The target is a MarR family winged helix-turn-helix transcriptional regulator from Acetoanaerobium. Its site is a mostly helical surface where acidic side chains lie beside a few nonpolar and basic ones.

Target sequence: MTENAIKQISEAFGKRLKDTGVTRIQWIAMFYINKHEMISPRELSKIMNVQDSSATRLIERMEKEDLIEKIPSEKDKRVTFVKLTSKGNSLFKTLIPYGDEFNNELIEGIDEEELEVFERVLQKMIENISKKG

Starting antibody Fv: VH: DVQLQESGPSLVKPSQTLSLTCSVTGDYISLNPWSWIRKFPGNRLEYMGYVDSEGNADYNPSLKSRISITRDTSKNQYYLDLNSVTTEDTATYYCANRALDYWGQGTLVTVSA VL: DIVLTQSPATLSVTPGNSVSLSCRASQSIRRYLHWYQQKSHESPRLLIKFAKYLESGIPSRFSGSGSGTDFTLSINSVETEDFGMYFCQQSYSDPWTFGGGTKLEIK

In silico complex, binder last:
């Protein structure tokens, strides 16, 4: 039930984004890169819960489209970060309304109290499976 | 700075095929869905259809099998073909991205004997 | 098809005054309603996306509101450059459709 619901929600968001030419995975990447201002590809793959190789291919595509740029670390030249370009930031700003409207649709008719309970239950479930190590 | 430019004939005879080209600069045609819109005399706008980033087209049912939207990624162009035109197809034709953020300047096409 | 009905058809205003333009949908389109301006001999220009989100580069005197079936575009302190046609457009259901337009003209 939960897995199927998440799948349906994800597919619906991807469908909303198709008018923009941006995929769901690209939107998520831009969201996290924007949130962290600058992030390593390895950290990005961990936050997105994808394979390192998948994140590398996504980053290479987004760099080719001039949406992100690579910046060497000042402390360790072998470490590279990714950051949104000016084009990438402008594109992401146009995409925020798509995310906001989808979220409004998703939570329509649900009380804030119910949403808070839902979030607590999910966090507790995650904690329960993490305790076993 | 994405720019779109329509080109093609300004006069087409009834029963002929109207063929227009949209040339895109500042973006790759293969990365976005692209559309055609027309504006009739009297300011009525019609969304004609689009071609998606995979090359598949979707059309307004009002145009049924008369319309074809295709692309050539090597030229960074996409195209409108409208078959069997009548004087009722006289309009200003615009190319735009699917979401209608970016529009071409428009080209007036008159259908007249 | 979803019909969008714009009113009034023509709106005459003295620069400096404020106006509101109406768009009504034949069924609920949630907030999937967008506003465009078209001046003489120009292409349409996106003003507002999803009923209320002001497009980058559009003056803050423009604002939008509404959801469901009733939508409003407001222009505070109309400037001479604002005269022209205004269209609403829905992206809720294919085929996407436009309203018939409101002409904003100098009084």

Changes in binding are judged from predicted complexes, so structures and outcomes alike are computed, not measured. Residues are numbered sequentially along each chain, and antibody residues are marked heavy or light. Each mutant is built on and compared with the template, the best design so far.

In the starting complex, heavy Arg98 forms a salt bridge with target Asp19, which also lies against heavy Pro33 and light Trp96. Light Lys49, Phe50 and Tyr53 cover the target helix from Pro97 to Glu101, and light Tyr32 hydrogen-bonds to target Arg16 and Glu105.

As a variant of the template, heavy Leu31 to Val is predicted to be about as effective a binder. Both side chains rest against target Glu65 from CDR-H1, suggesting that the shorter one suffices for this contact. Light Tyr32 loses its packing against target Arg16 at no apparent cost. The template is unchanged.

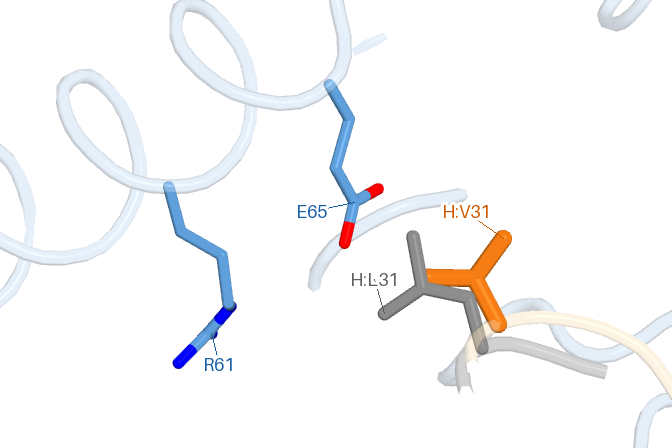
Heavy Leu31 to Val near target Arg61 and Glu65, with the old side chain in gray, the new in orange and target residues in blue. Each close-up shows one of several predicted models, with close polar atoms joined by dashes; the discussion ignores those that don't recur across predictions.

Once light Phe50 to Val and light Tyr53 to Leu are in the sequence, predicted affinity is far lower. In the template, these CDR-L2 rings together cover target Pro97, Tyr98, Asp100 and Glu101, whereas the mutant cannot be placed reliably on the target. Smaller aliphatic groups probably cannot supply the same broad surface, although the two effects are not separated here. Neither replacement is kept.

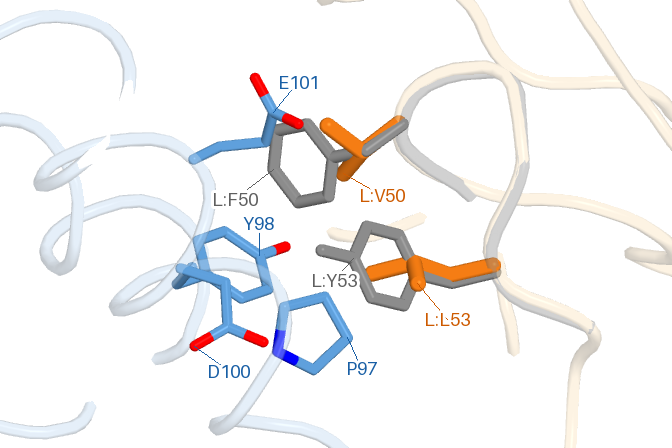
Light Phe50 to Val and Tyr53 to Leu, overlaid on the template's pose, with target Pro97, Tyr98, Asp100 and Glu101.

If light Phe50 to Leu is the only replacement, affinity is expected to decrease sharply. The ring lies against target Pro97, Tyr98 and Glu101, and without it no dependable binding mode emerges. Leucine is also hydrophobic, so the likely requirement is a flat aromatic face, which suits proline and tyrosine rings. Phenylalanine stays.

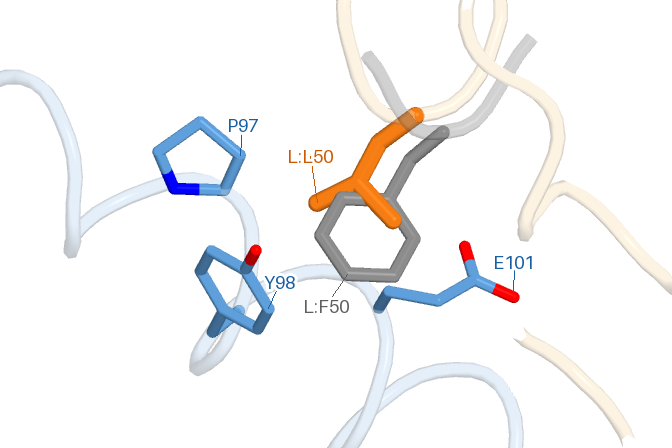
Light Phe50 to Leu beside target Pro97, Tyr98 and Glu101.

With heavy Ile29 to Phe in place, the target is predicted to be engaged better than by the template. Neither residue makes a consistent target contact, but neighbouring heavy Tyr28 now packs against target Leu91. The benefit may be indirect, with the larger side chain adjusting how CDR-H1 sits. This mutant becomes the template.

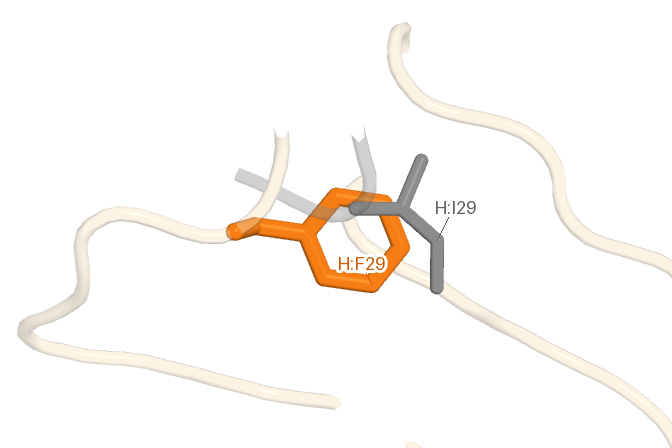
Heavy Ile29 to Phe, with no target residue near enough to be drawn.

The mutant combining heavy Asp27 to Phe and heavy Leu31 to Thr has a far looser predicted grip on the target. Beforehand, heavy Asp27 grazes target Glu65 and Lys87, and heavy Leu31 rests on target Glu65; afterwards, the position of the antibody is uncertain. Exchanging a charge for a bulky ring could be responsible, as could making heavy position 31 smaller and more polar. Both replacements are dropped.

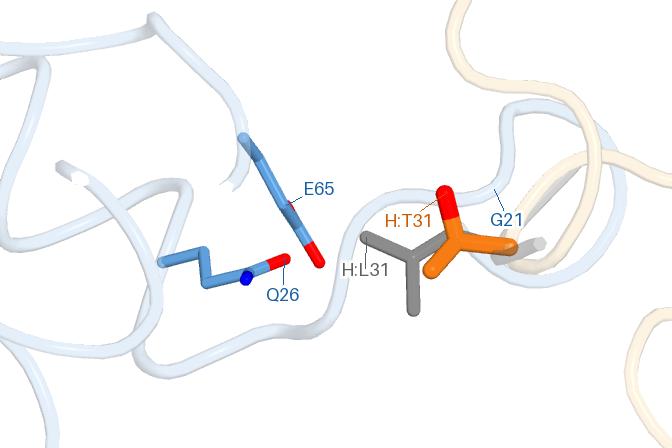
Heavy Leu31 to Thr near target Gly21, Gln26 and Glu65.

Against the template, heavy Leu31 to Tyr with heavy Pro33 to Thr is computed to bind far worse. The original residues contact target Glu65 and Asp19, respectively, and the mutant yields no trustworthy complex. Removing proline may loosen CDR-H1, or tyrosine may fit poorly, but the pair does not distinguish these explanations. The template stands.

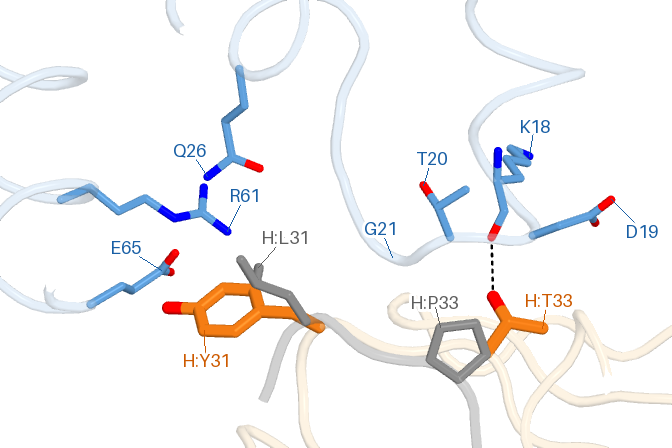
Heavy Leu31 to Tyr and Pro33 to Thr, with target residues including Asp19, Thr20, Gly21 and Glu65.

As a variant of the template, heavy Asn32 to Leu with light Tyr53 to Asp is a weaker predicted binder. Heavy position 32 makes only glancing contact either way. Light Tyr53 packs against target Pro97 and Asp100 and hydrogen-bonds to target Asn104, whereas aspartate merely brushes that proline. The salt bridge from light Arg31 to target Glu101 also disappears. Trading a ring for a negative charge beside an acidic helix plausibly outweighs the contacts gained elsewhere, and the pair is not retained.

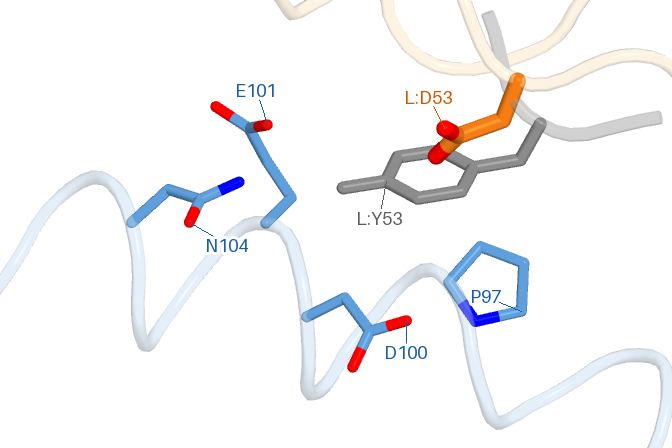
Light Tyr53 to Asp beside target Pro97, Asp100, Glu101 and Asn104.

Once light Tyr32 to Asn is introduced, modelled affinity is much lower. This CDR-L1 tyrosine hydrogen-bonds to target Arg16 and Glu105 and packs against the latter, while the mutant has no well-defined placement. Asparagine can also form hydrogen bonds, but it lacks the ring and is probably too short to reach both partners. Tyrosine is kept.

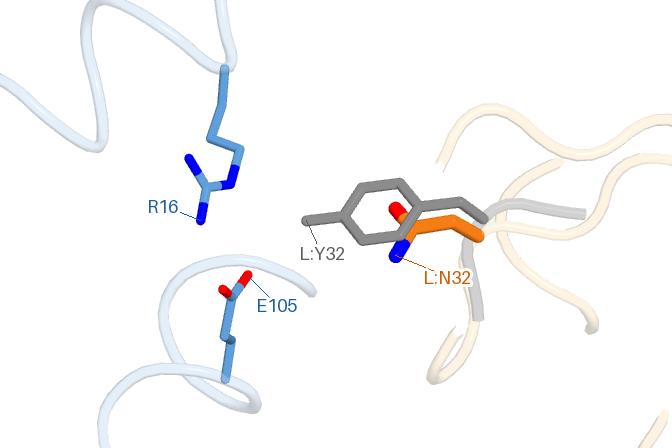
Light Tyr32 to Asn with target Arg16 and Glu105.

When heavy Leu31 to Ile accompanies heavy Asn32 to Leu, affinity is expected to increase. Isoleucine preserves the contact with target Glu65, and the new leucine skims target Thr20 and Leu91. Heavy Pro33 shifts its packing from target Asp19 to Thr20, and heavy Asp101 meets target Thr94. This suggests a better-seated heavy chain, even though light Arg30 loses a salt bridge to target Glu108 and approaches the like-charged target Arg16. Neither replacement can be credited alone, and both enter the template.

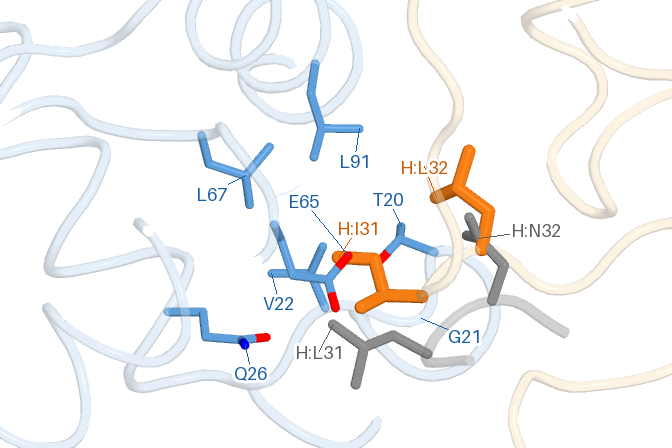
Heavy Leu31 to Ile and Asn32 to Leu, with target residues including Thr20, Gly21, Glu65 and Leu91.

With heavy Phe29 to Leu and light Phe50 to Leu in place, predicted engagement is far worse. In the current template, heavy Phe29 lies against target Leu67, Lys87 and Leu91, and leucine fails to reach the first of these. Light Leu50 likewise misses target Glu101, and heavy Ser30 loses a hydrogen bond to target Glu65. Since the light replacement is very damaging alone on an earlier template, the cost of the heavy one is unclear. Neither is carried forward.

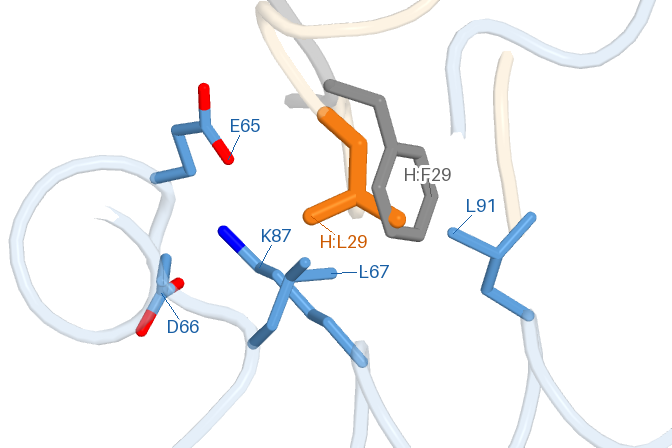
Heavy Phe29 to Leu near target Glu65, Asp66, Leu67, Lys87 and Leu91.

The mutant carrying light Tyr32 to Phe and light Phe50 to Ile has a much looser modelled grip than the template. Lacking the hydroxyl, light Phe32 rests against target Arg16 but no longer hydrogen-bonds to it or to target Glu105. Light Ile50 reaches the same residues as the ring it replaces, though light Lys49 loses its hydrogen bond to target Tyr98. Both the missing bonds and the altered shape may contribute. The template is retained.

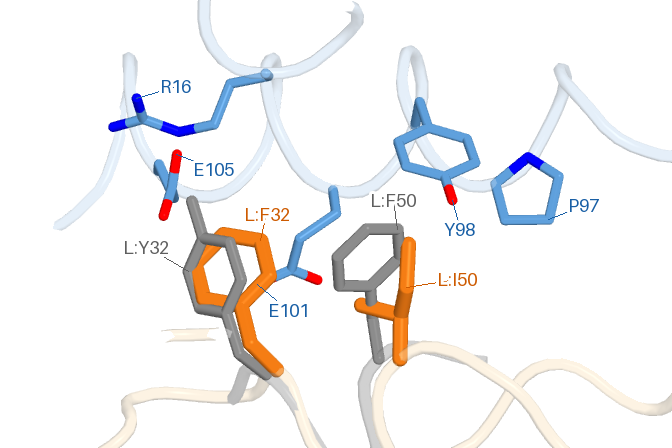
Light Tyr32 to Phe and Phe50 to Ile with target Arg16, Pro97, Tyr98, Glu101 and Glu105.

Relative to the template, heavy Tyr102 to Leu is computed to bind worse. This CDR-H3 tyrosine only grazes target Ser90, Leu91 and Thr94, and leucine makes no lasting contact. Interactions also vanish between heavy Asp101 and target Thr94, light Arg31 and target Glu108, and light Lys49 and target Tyr98. The ring may therefore help position the wider interface, and it stays.

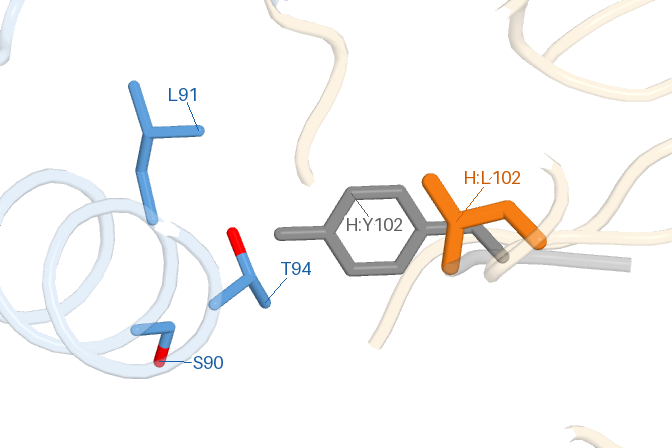
Heavy Tyr102 to Leu near target Ser90, Leu91 and Thr94.

As a variant of the template, heavy Asp27 to Ser is predicted to be a roughly equal binder. Serine packs against target Lys87 as aspartate does, and light Arg30 gains contact with target Glu105. The negative charge thus appears dispensable despite the nearby lysine. The replacement is not adopted.

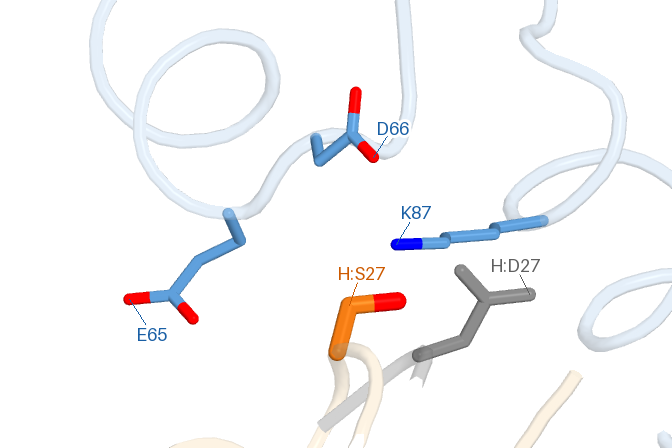
Heavy Asp27 to Ser, with the template overlaid on the mutant's pose, near target Glu65, Asp66 and Lys87.

Once heavy Tyr28 to Arg and heavy Phe29 to Trp are in the sequence, predicted affinity is essentially unchanged. Heavy position 28 hydrogen-bonds to target Lys87 through its backbone in both designs, which may explain its tolerance of a very different side chain. Tryptophan keeps the packing against target Lys87 and Leu91, though not Leu67. The template remains as it is.

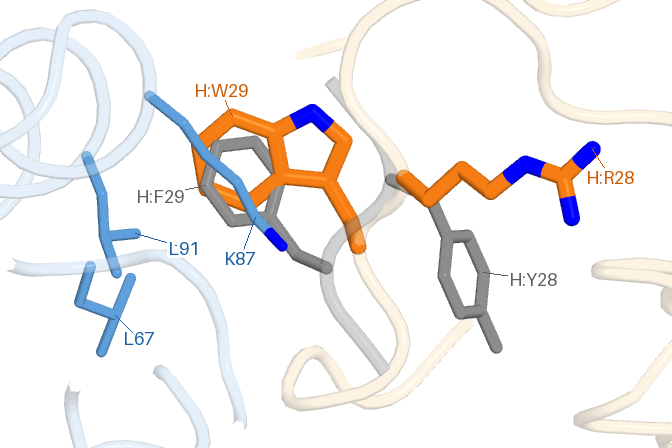
Heavy Tyr28 to Arg and Phe29 to Trp beside target Leu67, Lys87 and Leu91.

Given heavy Ala99 to Thr and light Lys52 to Gln together, affinity is expected to increase. The CDR-H3 alanine scarcely reaches target Asp19 and Tyr98, whereas threonine packs against target Asp19 and Thr20. Light position 52 stays peripheral, near target Asn104. Light Arg30 regains its salt bridge with target Glu108, while light Lys49 loses its hydrogen bond to target Tyr98. Fuller packing by threonine is a plausible cause, but its effect is not isolated. Both replacements join the template.

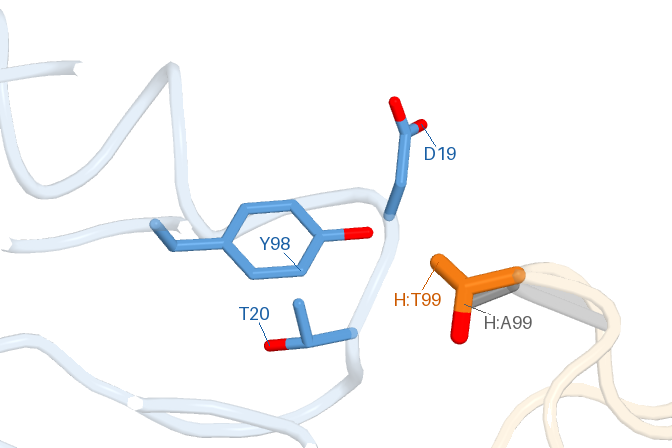
Heavy Ala99 to Thr with target Asp19, Thr20 and Tyr98.

With heavy Tyr102 to Asp and light Tyr32 to Arg in place, the target is predicted to be engaged less well. Arginine gives up the hydrogen bonds to target Arg16 and Glu105 and brings a positive charge near the former, which is probably repulsive. Heavy Asp102 loses the tyrosine's faint contacts, and heavy Asp101 again parts from target Thr94. Either replacement could contribute, and neither is kept.

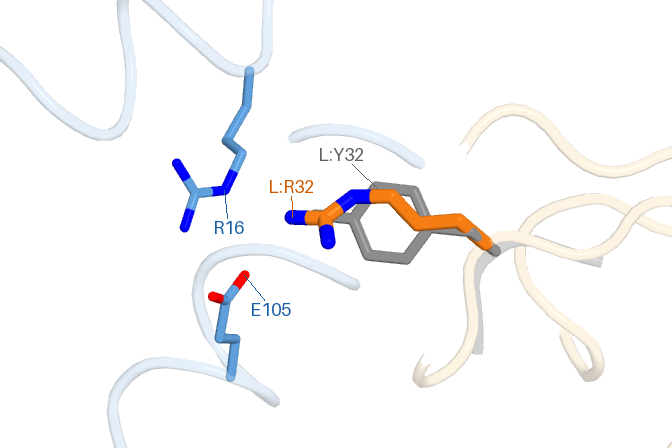
Light Tyr32 to Arg beside target Arg16 and Glu105.

The heavy Ile31 to Phe mutant's predicted grip is about as tight as the template's. Isoleucine here makes only marginal contact with the target, while phenylalanine packs against target Glu65, Leu67 and Leu91. The contacts do not explain why this added packing brings no gain. Isoleucine is retained.

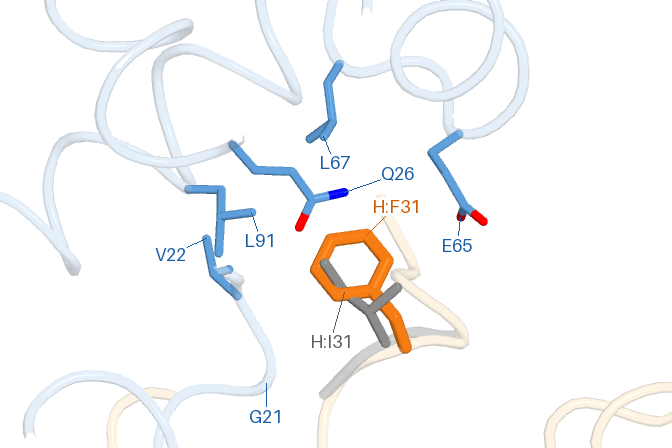
Heavy Ile31 to Phe among target Gly21, Val22, Gln26, Glu65, Leu67 and Leu91.

The best design overall carries heavy Ile29 to Phe, Leu31 to Ile, Asn32 to Leu and Ala99 to Thr, together with light Lys52 to Gln. It is predicted to bind far better than the starting antibody, and its interface is modelled with confidence.

Final sequence: VH: DVQLQESGPSLVKPSQTLSLTCSVTGDYFSILPWSWIRKFPGNRLEYMGYVDSEGNADYNPSLKSRISITRDTSKNQYYLDLNSVTTEDTATYYCANRTLDYWGQGTLVTVSA VL: DIVLTQSPATLSVTPGNSVSLSCRASQSIRRYLHWYQQKSHESPRLLIKFAQYLESGIPSRFSGSGSGTDFTLSINSVETEDFGMYFCQQSYSDPWTFGGGTKLEIK

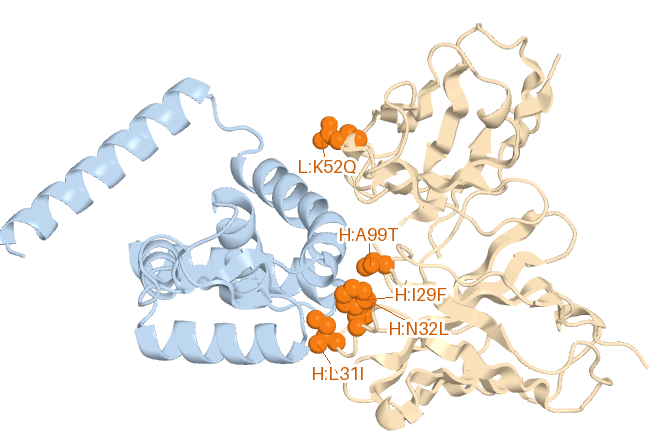
The whole final complex, with the target in pale blue, the antibody in pale orange and side chains that differ from the start as orange spheres.

The predictions favor a binder that meets this target with aromatic light-chain residues. The clearest cases are light Phe50, over target Pro97, Tyr98 and Glu101, and light Tyr32, whose hydrogen bonds link target Arg16 and Glu105. Light Tyr53 also appears preferred, although that evidence comes from paired replacements. Positive side chains complement the acidic surface, with heavy Arg98 at target Asp19 and light Arg30 and Arg31 along target Glu101 to Glu108, a role inferred from contacts alone.

On the heavy chain, the predictions favor an aromatic residue at position 29 against target Lys87 and Leu91, nonpolar residues at 31 and 32, and tyrosine at 102. Heavy Pro33 and Thr99 fit the region around target Asp19 to Gly21, though neither is tested singly. Heavy position 31 accepts nonpolar side chains of several sizes, 27 accepts serine, and 28 accepts arginine alongside tryptophan at 29. The changes to avoid are aliphatic substitutes for light Phe50 or heavy Tyr102, loss of the hydrogen-bonding ring at light position 32 and, more tentatively, new charges that face like charges on the target.